Q: The target is a Myxococcales-restricted protein of the TIGR02265 family, from Archangiaceae.

Target sequence: MGFEKQDREQYSGSLFKACLSGLDSMGLRSVVRTMVPPHVQRLMDAPPPPTAWREGDELMLLFNAVQRLQGQDGLRQLGYAAMNGSMGRFLKPLMQTVFSRYGRGPAALFQHLDSIFRPFFQELDFQFLADGARSGTVQIRSKHPKGPASWAAWEGALRILFDECGITAGVISPAVLSEGGHLSSMRVRW

Starting minibinder: MFSFSPEFSFEDQIEFFAFVYFQSKEYGLTDEELDEFFDILYESGPSTFEEAASIFFDFVFDKKGL

Modelled complex:
């Protein structure tokens, strides 16, 4: 019952725009536009203001199109592309400050994850629970439940932390969902 | 590797970069304009949110004819 309720999601205009930018970087925007209903096409052509909040099926329908074209890995690539493109020039300086003041490496970034990300994703809370020097669990709590496709995109988005550290061998395990889609737990190791 | 002055607190940097993220989209700054802005910001070396925001609005005013 909980996952069927997540076909409608709450999201910001900034998140929607970031996803469109990600589709552009993947070369998928035009083909995805042909795969979605007219109301989604109109939103793709005239995206909402970045501070506007929306609730609807539009984000899920975009994600479904990407999943049909490129599977779960396509969703991870979209999440990465959205984060690296639209958000990256704003997040990377903050990550560099973490390196200079708190330590270089993924552990320092994960430990400051909520501080870095919360202002950009105000509906989310982030927590990192270390269980070793090079491993732990990232927990993301959402005020509004999200579906598996959205969490797959977040698995991809989190790779920006490994990239900023120059870590190619980092692993982010698929999200384990609980609390009716409000909580996602992803194991990380590097 | 560039980093801001120690007086520019991490908390102020977080607040500032989130502020610029949303404001740059409101003003329609291009990627090239944002890259130029960040170059100016790093050269100026602000120590507070207010100093950084002043640099940002001066840049926007200049680029958008406001």
């Amino acid at each position: 019952m909980g996952f069927e309720k997540q076909d409608r999601e709450q999201y910001s205009g900034s998140l929607f725009k970031a996803c469109l930018s990600g589709l552009d970087s993947m070369g998928l925007r035009s083909v995805v536009r042909t795969m979605v209903p007219p109301h989604v096409q109109r939103l793709m052509d005239a995206p909402p203001p970045p501070t506007a909040w929306r609730e609807g099926d539009e984000l899920m329908l975009l994600f479904n199109a990407v999943q049909r074209l490129q599977g779960q890995d396509g969703l991870r690539q979209l999440g990465y592309a959205a984060m690296n493109g639209s958000m990256g020039r704003f997040l990377k300086p903050l990550m560099q400050t973490v390196f200079s003041r708190y330590g270089r490496g993924p552990a320092a970034l994960f430990q400051h994850l909520d501080s870095i990300f919360r202002p950009f994703f105000q509906e989310l809370d982030f927590q990192f629970l270390a269980d070793g020097a090079r491993s732990g669990t990232v927990q993301i709590r959402s005020k509004h439940p999200k579906g598996p496709a959205s969490w797959a995109a977040w698995e991809g988005a989190l790779r920006i932390l490994f990239d900023e550290c120059g870590i190619t061998a980092g692993v982010i395990s698929p999200a384990v969902l609980s609390e009716g889609g409000h909580l996602s737990s992803m194991r990380v190791r590097w | 590797m560039f980093s801001f002055s120690p007086e520019f607190s991490f908390e102020d940097q977080i607040e500032f970069f989130a502020f610029v993220y949303f404001q740059s989209k409101e003003y329609g700054l291009t990627d090239e304009e944002l890259d130029e802005f960040f170059d100016i910001l790093y050269e100026s070396g602000p120590s507070t949110f207010e100093e950084a925001a002043s640099i940002f609005f001066d840049f926007v005013f200049d680029k958008k004819g406001l």

All structures and binding effects here are model predictions, not experimental findings.

What does Q13H+D31E do to the binder?

A: Predicted binding is weaker. In the binder's first helix, Q13 hydrogen-bonds to target T97; in its second, D31 forms a salt bridge with target R89. Neither replacement holds a contact, although glutamate keeps the charge, and the binder sits differently. The starting design remains the reference.

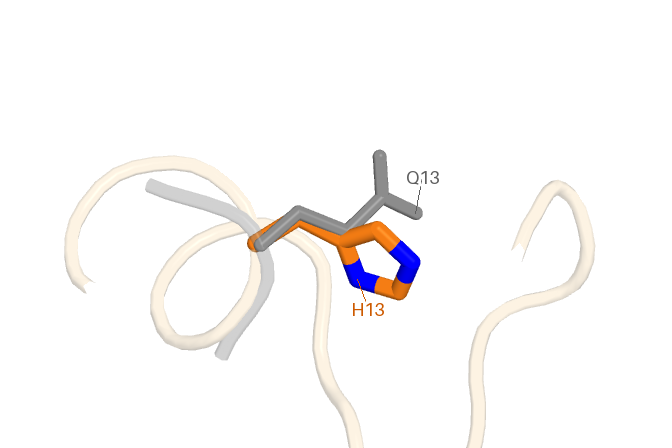
Q13H with the old binder overlaid on the new pose; close-ups show old side chains in gray, new ones in orange and any nearby target residues in blue. The close-ups each come from a single predicted structure, whose polar contacts are dashed; the text follows the consensus of the predictions, so the two can differ.

Q: What about F10L+Q13N?

A: Predicted binding is much weaker. F10, in the first helix, nestles against target L94, T97, V98, Y102 and H112. The pose shifts, and both these contacts and Q13's hydrogen bond disappear. The smaller side chains may not reach their partners.

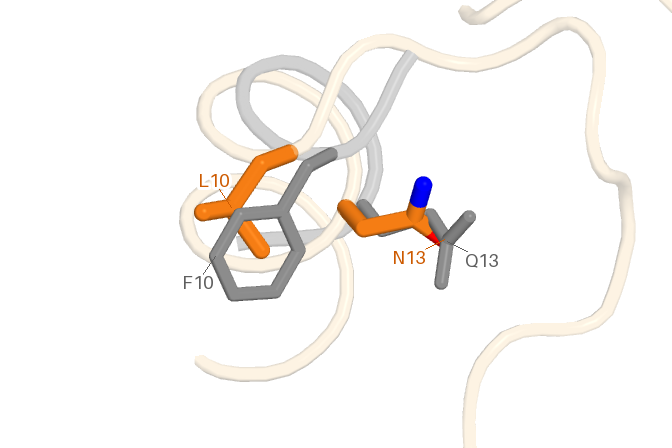
F10L+Q13N, with the old binder overlaid on the new pose.

Q: And I14V+F17I?

A: This candidate is more likely to bind, by the model, and becomes the reference. Both first-helix positions stay hydrophobic. V14 keeps target L94 and P119 but loses S115, while I17 keeps L94 and trades P93 for F90. Elsewhere, binder F4 picks up P93 and Y21 gains a hydrogen bond to target S14, though K25 loses one to S86. Smaller branched side chains may let the helix settle better.

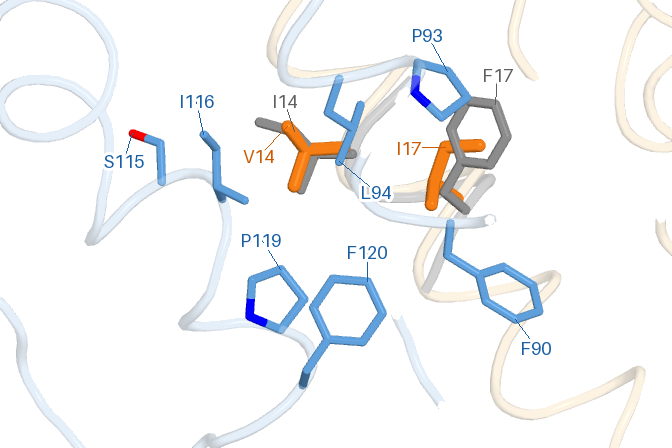
I14V+F17I beside target F90, P93, L94, S115, P119 and F120.

Q: How does Y21L+D31R fare?

A: It is far less likely to bind, by the model. Besides its hydrogen bond, binder Y21 lies against target M87, F90 and F120. Leucine keeps none of this in the altered pose. Arginine at 31 loses the salt bridge and would plausibly repel target R89.

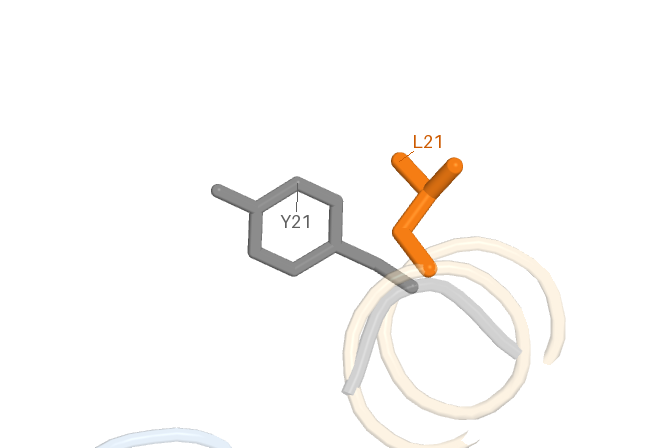
Y21L, with the old binder overlaid on the new pose.

Q: What happens with F2M+I17E?

A: Predicted binding weakens. F2, in the binder's opening loop, rests on target P93, and I17 on F90 and L94. Both positions lose contact as the binder moves. A charged glutamate probably suits that hydrophobic surface poorly.

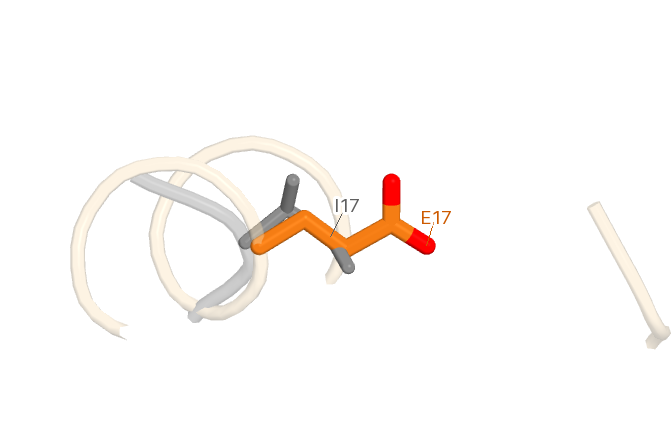
I17E, with the old binder overlaid on the new pose.

Q: What does F10L+A18M+L34G give?

A: Much weaker predicted binding, in a different pose. Position 10 loses its hydrophobic partners, and glycine in the second helix gives up L34's contacts with target R89 and F90. M18 meets target P50 and T51 instead of P119 and F120, perhaps because it is too long for alanine's space.

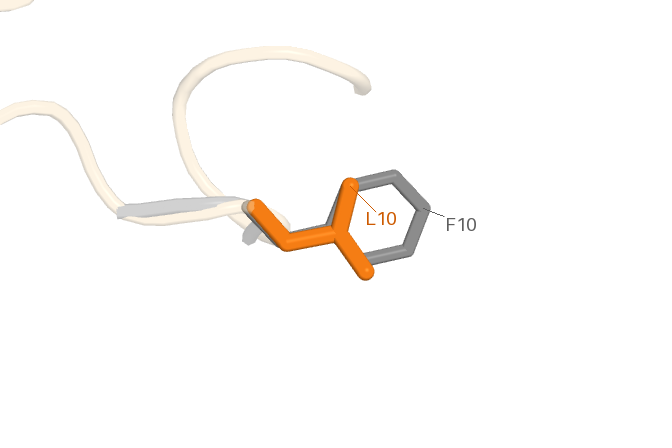
F10L, with the old binder overlaid on the new pose.

Q: How about F10Y+D35E?

A: By the model, this candidate is much less likely to bind. The binder repositions, losing F10's contacts and the salt bridge from second-helix D35 to target R89. An added hydroxyl or a longer acid may fit poorly, but the pair doesn't reveal which matters.

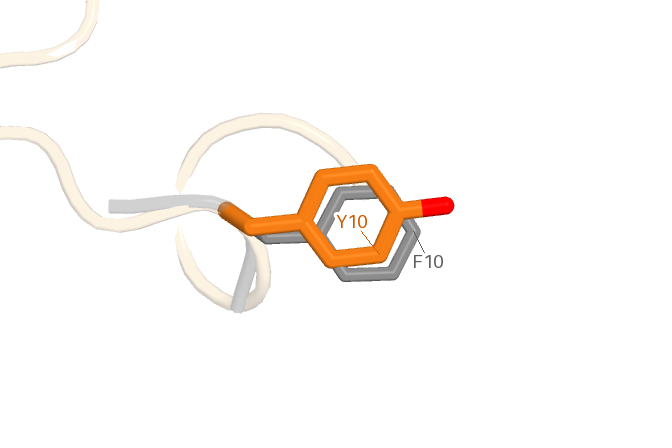
F10Y, with the old binder overlaid on the new pose.

Q: And F10V+Y21A?

A: Predicted binding is far weaker. Two aromatic rings that cover separate hydrophobic patches on the target give way to small side chains. Neither keeps a steady contact and the pose changes, suggesting that at least one ring anchors the helix.

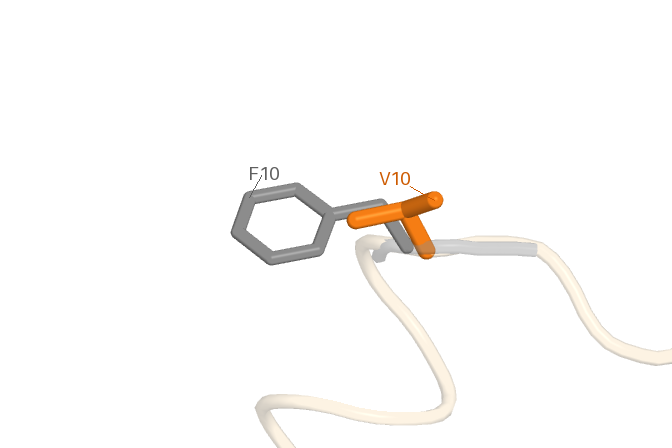
F10V, with the old binder overlaid on the new pose.

Q: What comes of E26Y+D31Q?

A: The model makes it less likely to bind. First-helix E26 only grazes target T51, whereas tyrosine meets R118, P119 and Q122 in a new pose. Neutral Q31 loses target R89, and the new contacts apparently don't compensate.

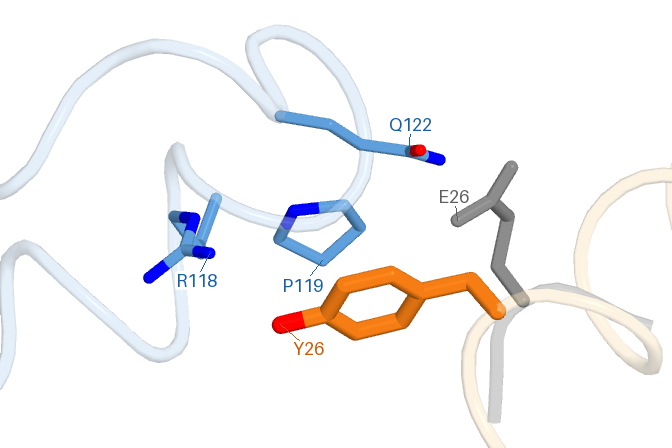
E26Y beside target R118, P119 and Q122, with the old binder overlaid on the new pose.

Q: What about F2M+F10N+A18V?

A: Predicted binding becomes much weaker. With the binder displaced, M2 loses target P93, N10 has no steady partner, and V18 just brushes target T51, away from P119 and F120. Polar asparagine seems a poor match for the hydrophobic patch F10 covers.

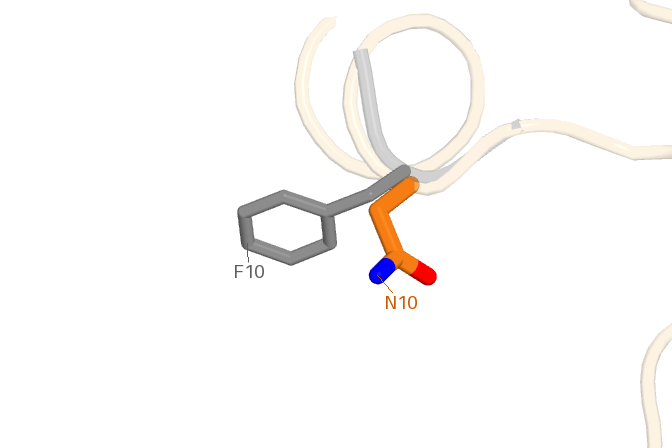
F10N, with the old binder overlaid on the new pose.

Q: How does S9D+F10L+D31Q do?

A: It is far less likely to bind, by the model. Loop residue S9 only skims target R101, and aspartate forms no salt bridge there. The pose changes, and the simultaneous loss of F10's ring and D31's charge is the likelier explanation.

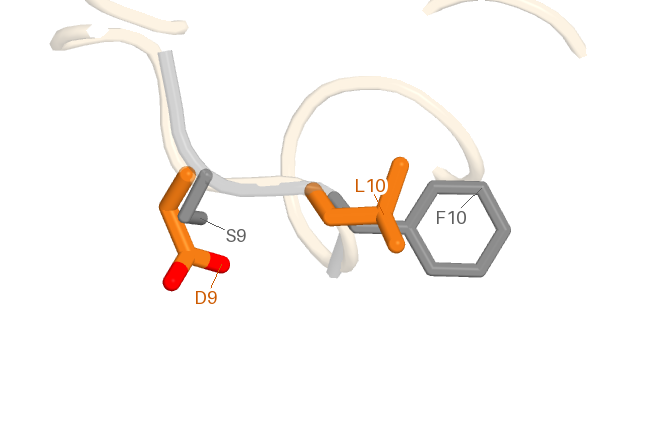
S9D+F10L, with the old binder overlaid on the new pose.

Q: And E26Q+D31Y?

A: Predicted binding is much weaker. The pose holds, and Y31 still leans on target R89, but it cannot form a salt bridge. Q26 loses only a marginal touch on target T51. Removing two negative charges may matter, though the contacts don't fully explain so large a drop.

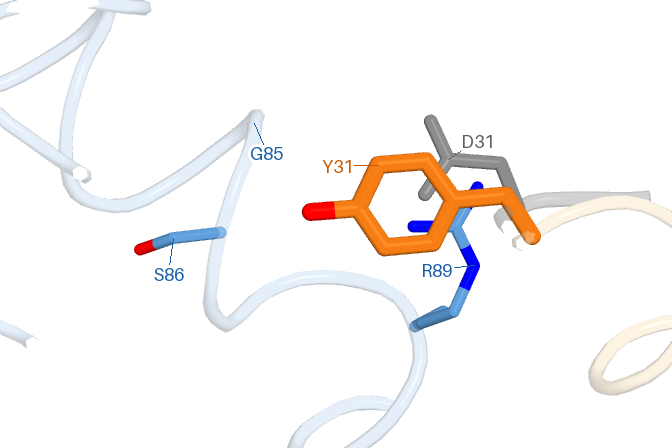
D31Y beside target G85, S86 and R89.

Q: What does F10V+V14E+I17W do?

A: The candidate is much less likely to bind, by the model. All three binder positions normally converge on target L94, and all lose contact as the pose changes. A smaller side chain, a charge and a bulky ring together probably spoil the fit of this helix face.

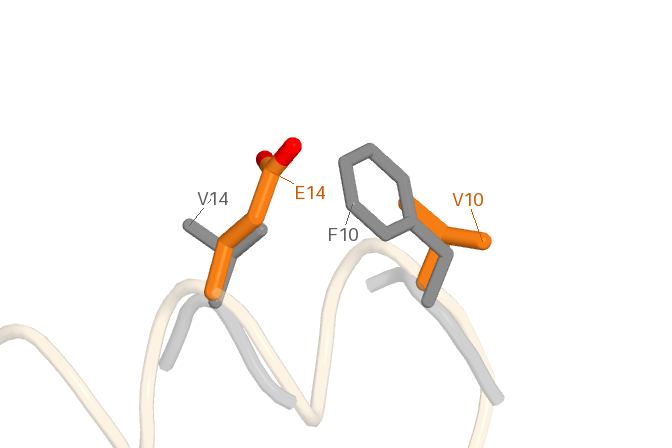
F10V+V14E, with the old binder overlaid on the new pose.

Q: What about L34I+Y42F?

A: Predicted binding is stronger, making this the new reference. In the second helix, I34 keeps leucine's contacts with target R89 and F90. Y42 has no steady partner, but F42 rests on target P93, perhaps helped by shedding the hydroxyl. Binder F2 leaves P93 and M1 leaves Q96, while binder F22 gains target S14 and T51. Neither substitution can be credited alone.

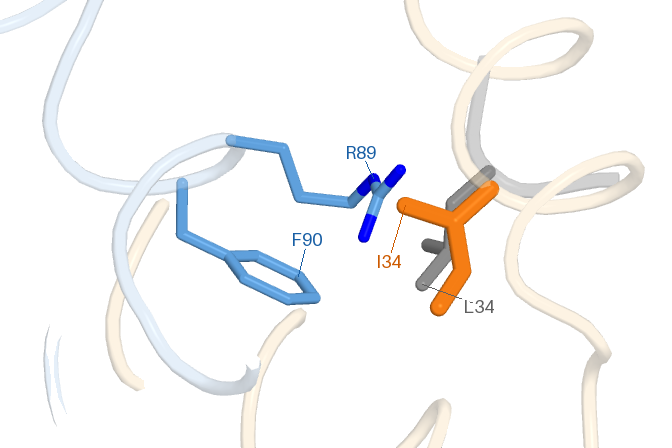
L34I beside target R89 and F90.

Q: And A18G+V20A+F22R?

A: Predicted binding strengthens, and this candidate becomes the reference. In the first helix, G18 keeps only a faint touch on target P119, while A20 still meets F90. R22 swaps phenylalanine's contacts with target S14 and T51 for a hydrogen bond to the P119 backbone. Binder F10, I17 and S24 gain target S115, F120 and F90, respectively. Smaller side chains may let the helix sit closer, though the three effects can't be separated.

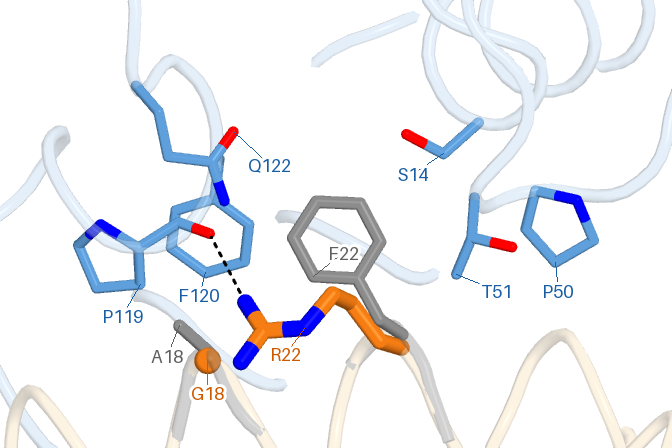
A18G+F22R beside target S14, P50, T51, P119, F120 and Q122.

Q: Which design is best overall?

A: The one carrying I14V+F17I+A18G+V20A+F22R+L34I+Y42F. Its predicted binding is much stronger than the starting design's, and its interface is confidently modelled.

Final sequence: MFSFSPEFSFEDQVEFIGFAYRQSKEYGLTDEEIDEFFDILFESGPSTFEEAASIFFDFVFDKKGL

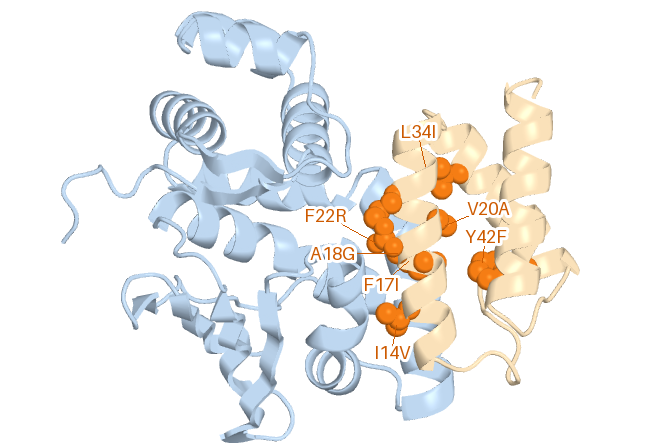
The final complex, with the target pale blue, the binder pale orange and side chains that differ from the start as orange spheres.

Q: What does this target want from a binder?

A: The predictions favor a hydrophobic helix face with phenylalanine at 10, against target L94, T97, V98 and Y102, and tyrosine at 21, against M87, F90 and F120. Between them, they favor modest branched side chains at 14 and 17 and small ones at 18 and 20. Binder I34 and F38 add cover for target F90, while F4, F38 and F42 surround P93.

Around this core, the favored design pairs aspartates at 31 and 35 with target R89. Binder Q13, R22 and K25 hydrogen-bond to target T97, the P119 backbone and S86, respectively, and the opening loop's backbone engages R101.

The predictions disfavor replacing binder F10, Y21 or D31, altering Q13 or D35, placing charge at 14 or 17, and enlarging 18. Since every substitution comes with others, the case is firmest for F10 and D31, where varied replacements consistently accompany weaker predicted binding.